Interviewer: Which surface of the target does the binder cover?

Designer: A stretch of β-strand, with nearby helices and loops, on a GIY-YIG domain-containing protein. The binder is a nanobody whose CDR3 loop pairs with that strand. Every structure and binding outcome here is a prediction from modeling, not a measurement.

Interviewer: Both chains are numbered sequentially. The target is: MSYFTYILRCSDDSFYTGSTNDIEKRLHEHNNLKSGAHYTKIRRPVELVYHEVFETMSEARKREYVIKQLTRKEKMILIEDCET

The starting nanobody is: DVQLVESGGGLVQAGGSLRVSCAASGRTSSAPAVGWFRQAPGKEREFVAAIIQVLSRTYYADSVKGRFTISRDSAKNTVYLQMNSLKPEDTAVYYCAASSIVRIGRLHRESQYQYWGQGTQVTVSS

Predicted structure:
């Protein structure tokens, strides 16, 4: 079973970070369903810009926490694979 | 450790078809991104095609669009590159590459991929 940490770009150009075991389903929830997060529901549509695979959900959630602590500039560097 | 093994290369006449395979093994055998690159003699290695496995999204270099198809067989942990209407300029060593990290819109970059196969030679005769 694969687990993912992901970053979405929202319609207001903000970023949302989450984790899941089914990225396609979760992206659909964010854009279309009540089961999406409040943050993304009021900022639709959202676009998947980054994801990373782990063997456990614990690892994915730890990575999610780390990414949530990043500044916008640091997230842009992560998403673009730029070293500026 | 992840191992990628390409196979299916060979000699084919111009206009012909060939399918190359990339078999993945190890802990990241279900890596979310797999790409194909190629290097012709005396040239830089260039992007050919990529697939984001969990989304079934595919991407192609302009030079191969409409002629090449990337696909996967999740039961065999194998990604295929079907190459049709081959031209002499398609002659190259074809490498598969894999990544546990996917940056959407960056799949054409070699730096996107952490794991690389040894390559398989494709030769298209005129």
């Amino acid at each position: 079973m694969s687990y993912f940490t992901y970053i979405l770009r929202c319609s207001d150009d903000s970023f949302y970070t989450g984790s899941t075991n089914d990225i396609e389903k979760r992206l659909h929830e964010h854009n279309n369903l009540k089961s999406g997060a409040h943050y993304t529901k009021i900022r639709r549509p959202v676009e998947l810009v980054y994801h990373e695979v782990f063997e456990t959900m614990s690892e994915a959630r730890k990575r999610e926490y780390v990414i949530k602590q990043l500044t916008r500039k640091e997230k842009m560097i992560l998403i673009e694979d730029c070293e500026t | 450790d992840v191992q990628l093994v390409e196979s299916g290369g060979g000699l084919v006449q111009a206009g012909g078809s060939l399918r190359v395979s990339c078999a993945a093994s190890g802990r990241t055998s279900s890596a979310p991104a797999v790409g194909w690159f190629r290097q012709a003699p005396g040239k830089e290695r260039e992007f050919v095609a990529a697939i984001i496995q969990v989304l079934s999204r595919t991407y192609y270099a302009d030079s191969v669009k409409g002629r090449f198809t990337i696909s996967r067989d999740s039961a065999k942990n194998t990604v295929y590159l079907q190459m049709n209407s081959l031209k002499p300029e398609d002659t190259a060593v074809y490498y598969c590459a894999a990544s546990s990290i996917v940056r959407i819109g960056r799949l054409h970059r070699e730096s996107q991929y952490q794991y690389w196969g040894q390559g398989t030679q494709v030769t298209v005769s005129s």

What happens with glutamine in place of the binder's Arg27 and aspartate in place of Arg103?

Designer: Predicted binding is far weaker, and no reliable pose emerges. Arg27 only grazed the target, but Arg103 in CDR3 formed a salt bridge with target Asp81. Reversing that charge plausibly causes repulsion, though the step separates neither change.

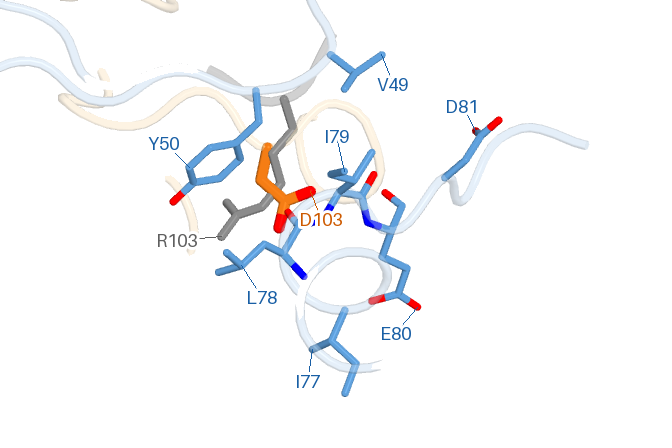
Aspartate in place of Arg103 near target Leu78, Glu80 and Asp81, with the old side chain gray, the new orange and the target blue. The close-ups each come from a single predicted structure, whose polar contacts are dashed; the text follows the consensus of the predictions, so the two can differ.

Interviewer: And leucine in place of Ile101, with methionine in place of Val102?

Designer: That ranks worse. These CDR3 residues lie along the target strand. Methionine reaches more of it, but leucine loses target Tyr50, and binder Leu55 leaves target Glu24. The pair may shift the fit.

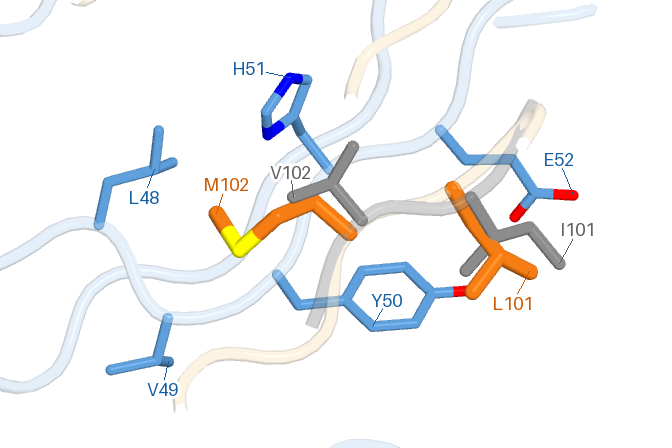
Leucine in place of Ile101 and methionine in place of Val102, along target Leu48 to Glu52.

Interviewer: What about lysine in place of Ser100 and proline in place of Ile104?

Designer: Predicted binding is stronger, making this the current lead. Lysine keeps the backbone hydrogen bond to target Val53 and adds packing there. Proline still rests on target Val49 but gives up its backbone bond. Added packing or a stiffer CDR3 could be responsible.

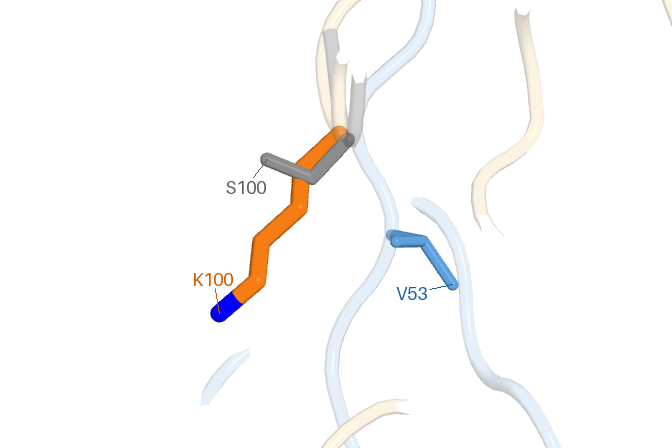
Lysine in place of Ser100, beside target Val53.

Interviewer: Glutamate in place of Ser30, in CDR1?

Designer: The ranking hardly moves, so the lead stays. Serine only brushed target Ser2, and glutamate finds no lasting partner.

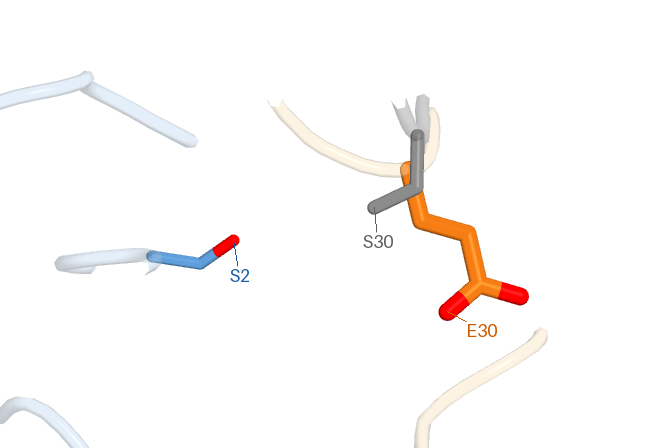
Glutamate in place of Ser30, near target Ser2.

Interviewer: How does serine in place of Arg103 fare?

Designer: It ranks far worse, without a dependable pose. Arginine lay against target Tyr50 and Asp81 and hydrogen-bonded to the Leu78 backbone. Serine presumably lacks the reach and charge for this acidic patch.

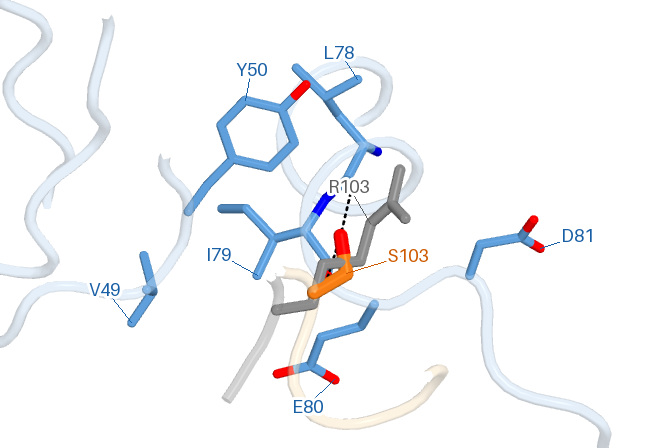
Serine in place of Arg103, near target Tyr50, Leu78 and Asp81.

Interviewer: Suppose we put isoleucine in place of both Val102 and Pro104.

Designer: Predicted binding is much weaker. Position 102 keeps its contacts with target His51, and 104 even regains the backbone bond to target Val49, so the contacts don't explain the loss.

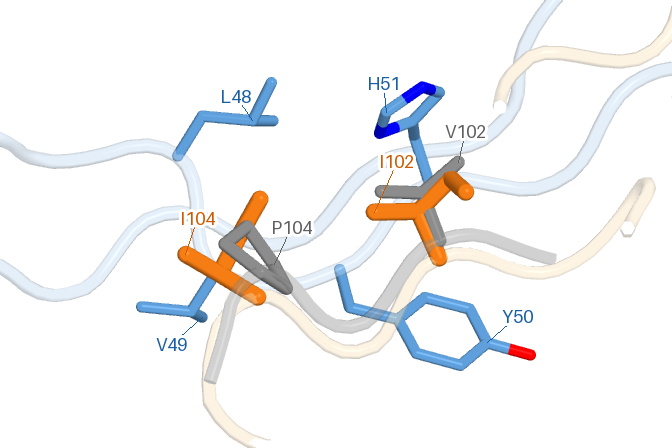
Isoleucine in place of Val102 and Pro104, beside target Val49 and His51.

Interviewer: Lysine in place of Ile101, together with tyrosine in place of Val102?

Designer: The pair ranks far worse, and the model cannot place it with confidence. Ile101 sat against target Tyr50 and Glu52, and Val102 against His51. Both originals are β-branched, which suits strands, so losing that shape may disrupt the pairing.

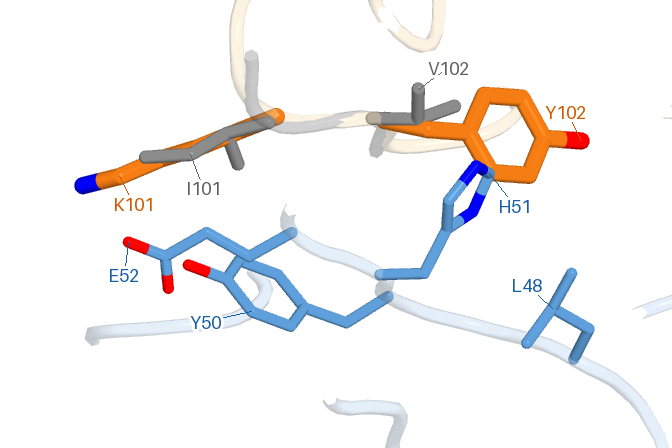
Lysine in place of Ile101 and tyrosine in place of Val102, near target Tyr50, His51 and Glu52.

Interviewer: And tyrosine in place of Arg103?

Designer: Much weaker predicted binding, with no trustworthy pose. A large neutral ring serves no better than serine, suggesting that the site around target Leu78 and Asp81 wants arginine's flexible, positively charged reach.

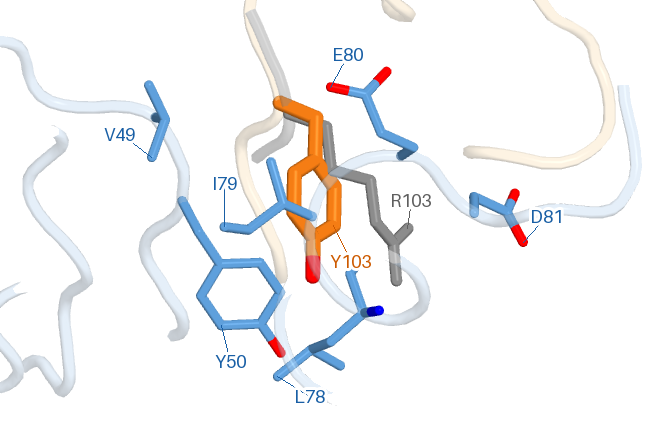
Tyrosine in place of Arg103, laid onto the earlier design's pose near target Tyr50, Leu78 and Asp81.

Interviewer: What does valine in place of Ile101 do?

Designer: It ranks about level and is not kept. Valine covers the same target Tyr50 and Glu52, so isoleucine's extra carbon seems dispensable.

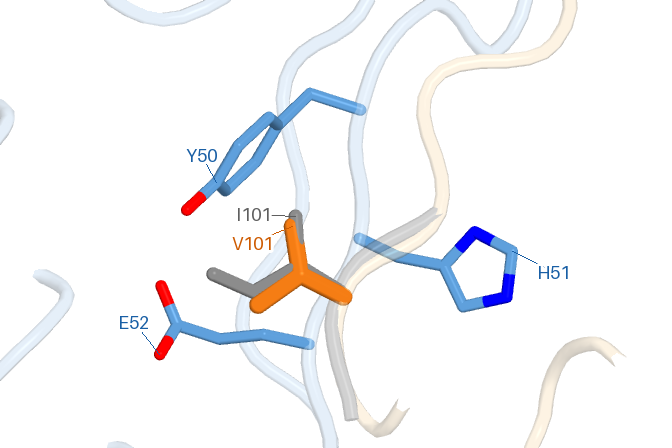
Valine in place of Ile101, beside target Tyr50 and Glu52.

Interviewer: Tyrosine in place of Leu55 in CDR2, plus glutamine in place of Arg109 in CDR3?

Designer: This step ranks far worse. Tyrosine extends leucine's contact with target Glu24 to Ile23 and His51, while position 109 had little contact to lose. However, binder Lys100 loses its backbone bond to target Val53, perhaps because the ring displaces the binder.

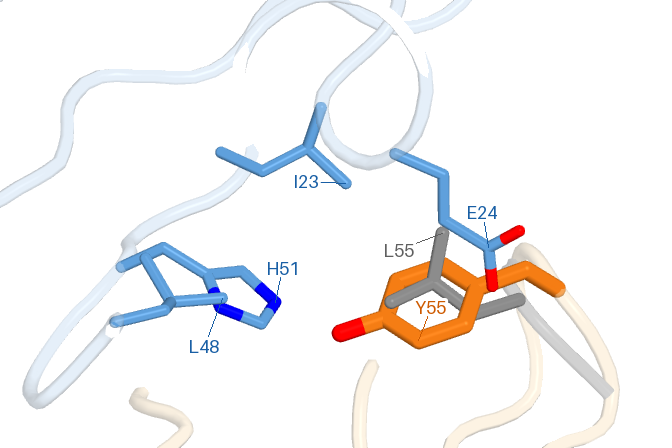
Tyrosine in place of Leu55 near target Ile23, Glu24 and His51, with the old binder laid onto the new pose.

Interviewer: How about asparagine in place of Pro32, in CDR1?

Designer: It ranks better and becomes the current lead. Asparagine keeps proline's packing on target Val53 and adds a hydrogen bond to target His51. That bond, which proline's side chain cannot make, is a likely reason.

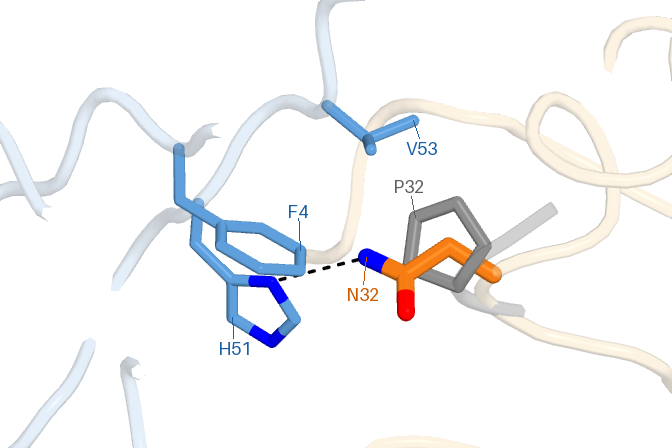
Asparagine in place of Pro32, near target Phe4, His51 and Val53.

Interviewer: Asparagine in place of Arg27, with leucine in place of Ile101?

Designer: Predicted binding comes out far weaker. In the current lead, Arg27 of CDR1 forms a salt bridge with target Glu55, which asparagine scarcely reaches. Leucine retains target Tyr50 and Glu52 but lacks β-branching. Either change could matter.

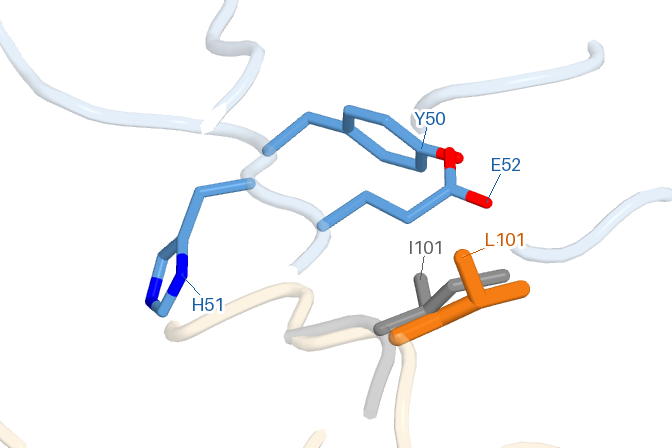
Leucine in place of Ile101, beside target Tyr50 and Glu52.

Interviewer: And aspartate in place of Ile52, in CDR2?

Designer: We get stronger predicted binding and a new lead. Isoleucine hardly met target His51, whereas aspartate hydrogen-bonds to it, and binder Asn32 and Val54 now press against it too. This histidine appears to favor polar partners.

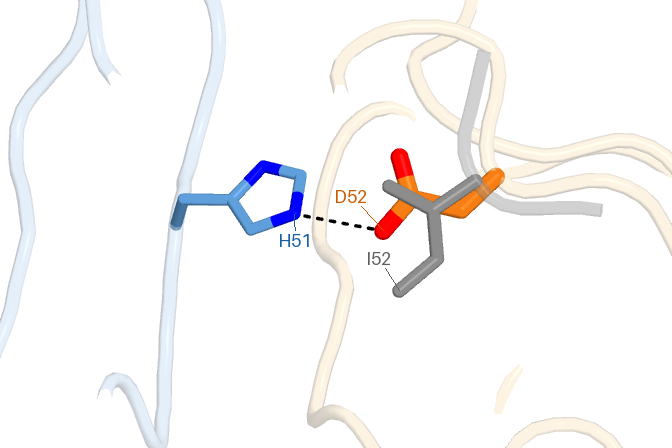
Aspartate in place of Ile52, beside target His51.

Interviewer: Isoleucine in place of Ala31 in CDR1, along with valine in place of Ile101?

Designer: That ranks far worse. Ile31 only skims target Val53, where alanine had no steady contact, and valine keeps its strand partners. Valine alone was neutral earlier, which casts suspicion on Ile31, but the contacts offer no clear cause.

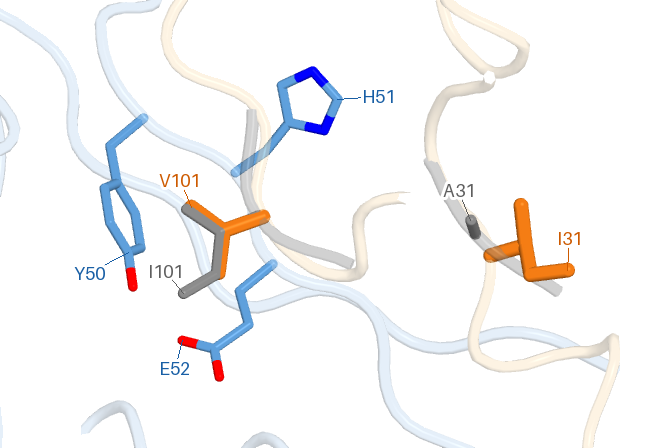
Isoleucine in place of Ala31 and valine in place of Ile101, with target Tyr50, His51 and Glu52.

Interviewer: Glycine in place of Val54 in CDR2, again with valine in place of Ile101?

Designer: The design ranks better, and both changes enter the lead. Glycine largely gives up Val54's packing on target Phe4, Ile23 and His51, but binder Asn32 now meets Phe4 and Leu55 meets Ile23. Val101 keeps its partners and was neutral before, so glycine probably helps by making room.

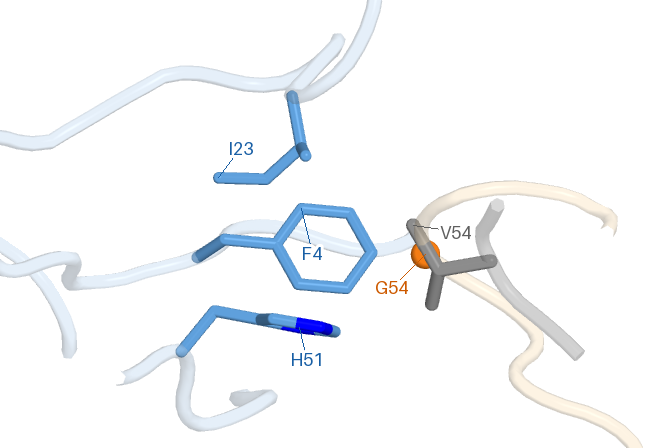
Glycine in place of Val54, near target Phe4, Ile23 and His51.

Interviewer: Lysine in place of Arg57, also in CDR2?

Designer: Predicted binding is essentially unchanged, so arginine stays. Neither side chain steadily touches the target.

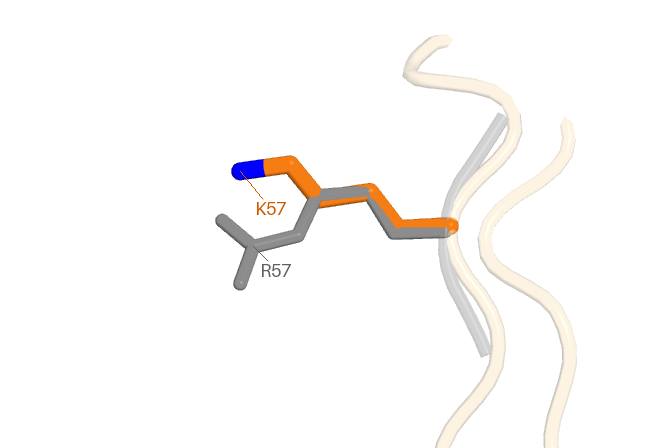
Lysine in place of Arg57, with no target residue close enough to draw.

Interviewer: What of glutamate in place of Gln114, in CDR3?

Designer: It ranks much the same and is left out. Both residues stay clear of the target, which may be why the charge matters little.

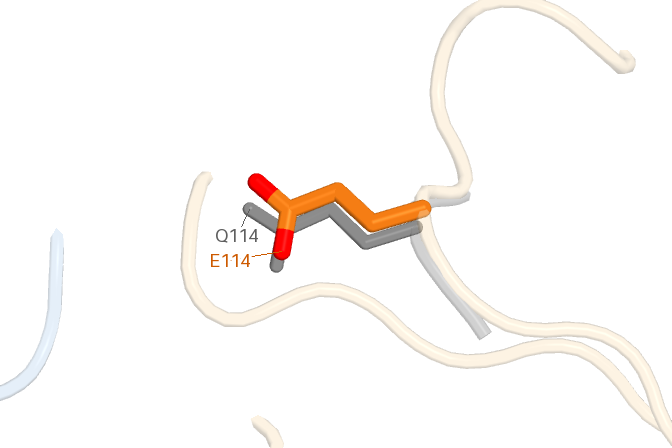
Glutamate in place of Gln114, with no target residue near enough to show.

Interviewer: Leucine in place of Ser30?

Designer: Roughly a tie, so the lead holds. Serine's hydrogen bond to target Glu55 gives way to packing on target Phe54 and Glu55, apparently an even trade.

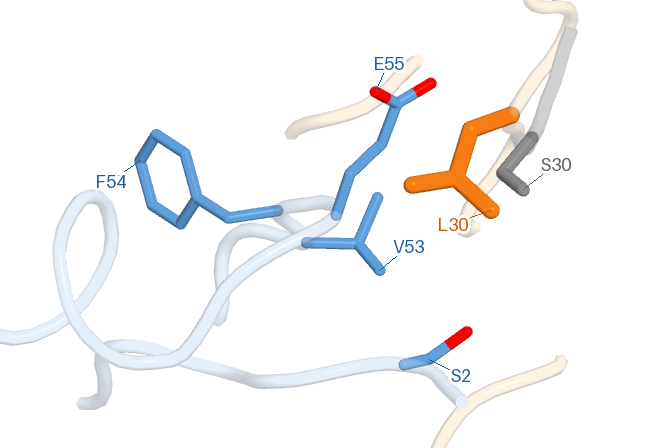
Leucine in place of Ser30, near target Phe54 and Glu55.

Interviewer: And leucine in place of Ser30 combined with glutamate in place of Gln114?

Designer: Again the ranking is about level, and neither is kept. Leucine swaps the hydrogen bond for packing on target Glu55, while glutamate remains out of contact.

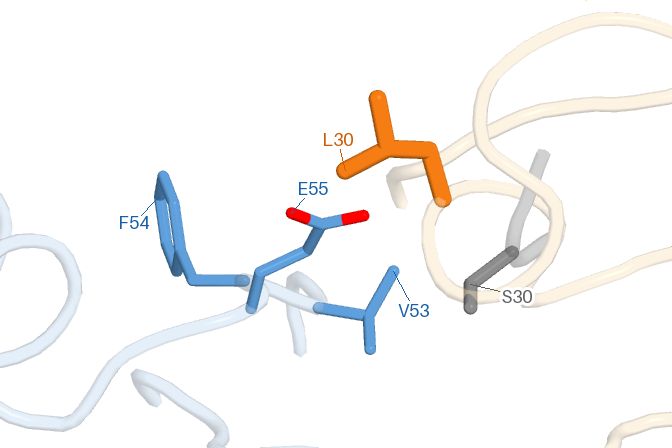
Leucine in place of Ser30, beside target Val53, Phe54 and Glu55.

Interviewer: Which design is best overall?

Designer: The one carrying Asn32, Asp52, Gly54, Lys100, Val101 and Pro104. It ranks far better than the start, with a confidently predicted interface: DVQLVESGGGLVQAGGSLRVSCAASGRTSSANAVGWFRQAPGKEREFVAAIDQGLSRTYYADSVKGRFTISRDSAKNTVYLQMNSLKPEDTAVYYCAASKVVRPGRLHRESQYQYWGQGTQVTVSS

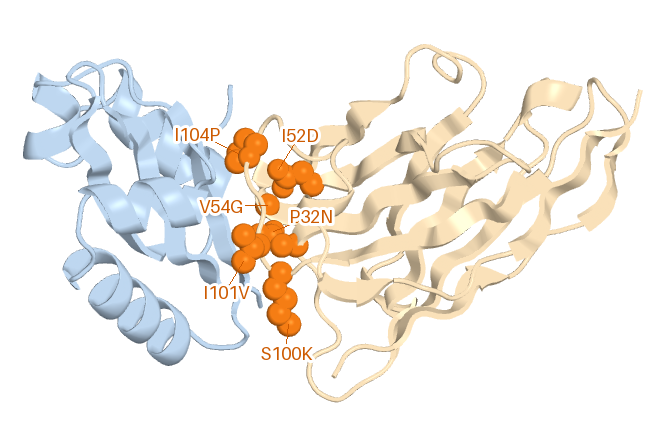
The whole final complex, target pale blue and binder pale orange, with side chains that differ from the start as orange spheres.

Interviewer: So what does this target want from a binder?

Designer: The predictions favor a CDR3 that pairs through the backbones of Lys100 and Val102 with target Val53 and His51. They prefer compact β-branched residues at 101 and 102, and proline at 104 as part of that arrangement. Arg103 is the clearest requirement, bonding to the target's Leu78 backbone and, in the best design, forming a salt bridge with Glu80. Target His51 suits short polar partners at binder positions 32 and 52, while glycine at 54 seems to leave room for neighbors to pack.

The predictions argue against replacing Arg103. More tentatively, since these changes came in pairs, they discourage removing Arg27, putting leucine or lysine at 101, and adding bulk at 31, 55 or 102. Binder positions 30, 57 and 114 tolerate the changes tried but gain nothing from them.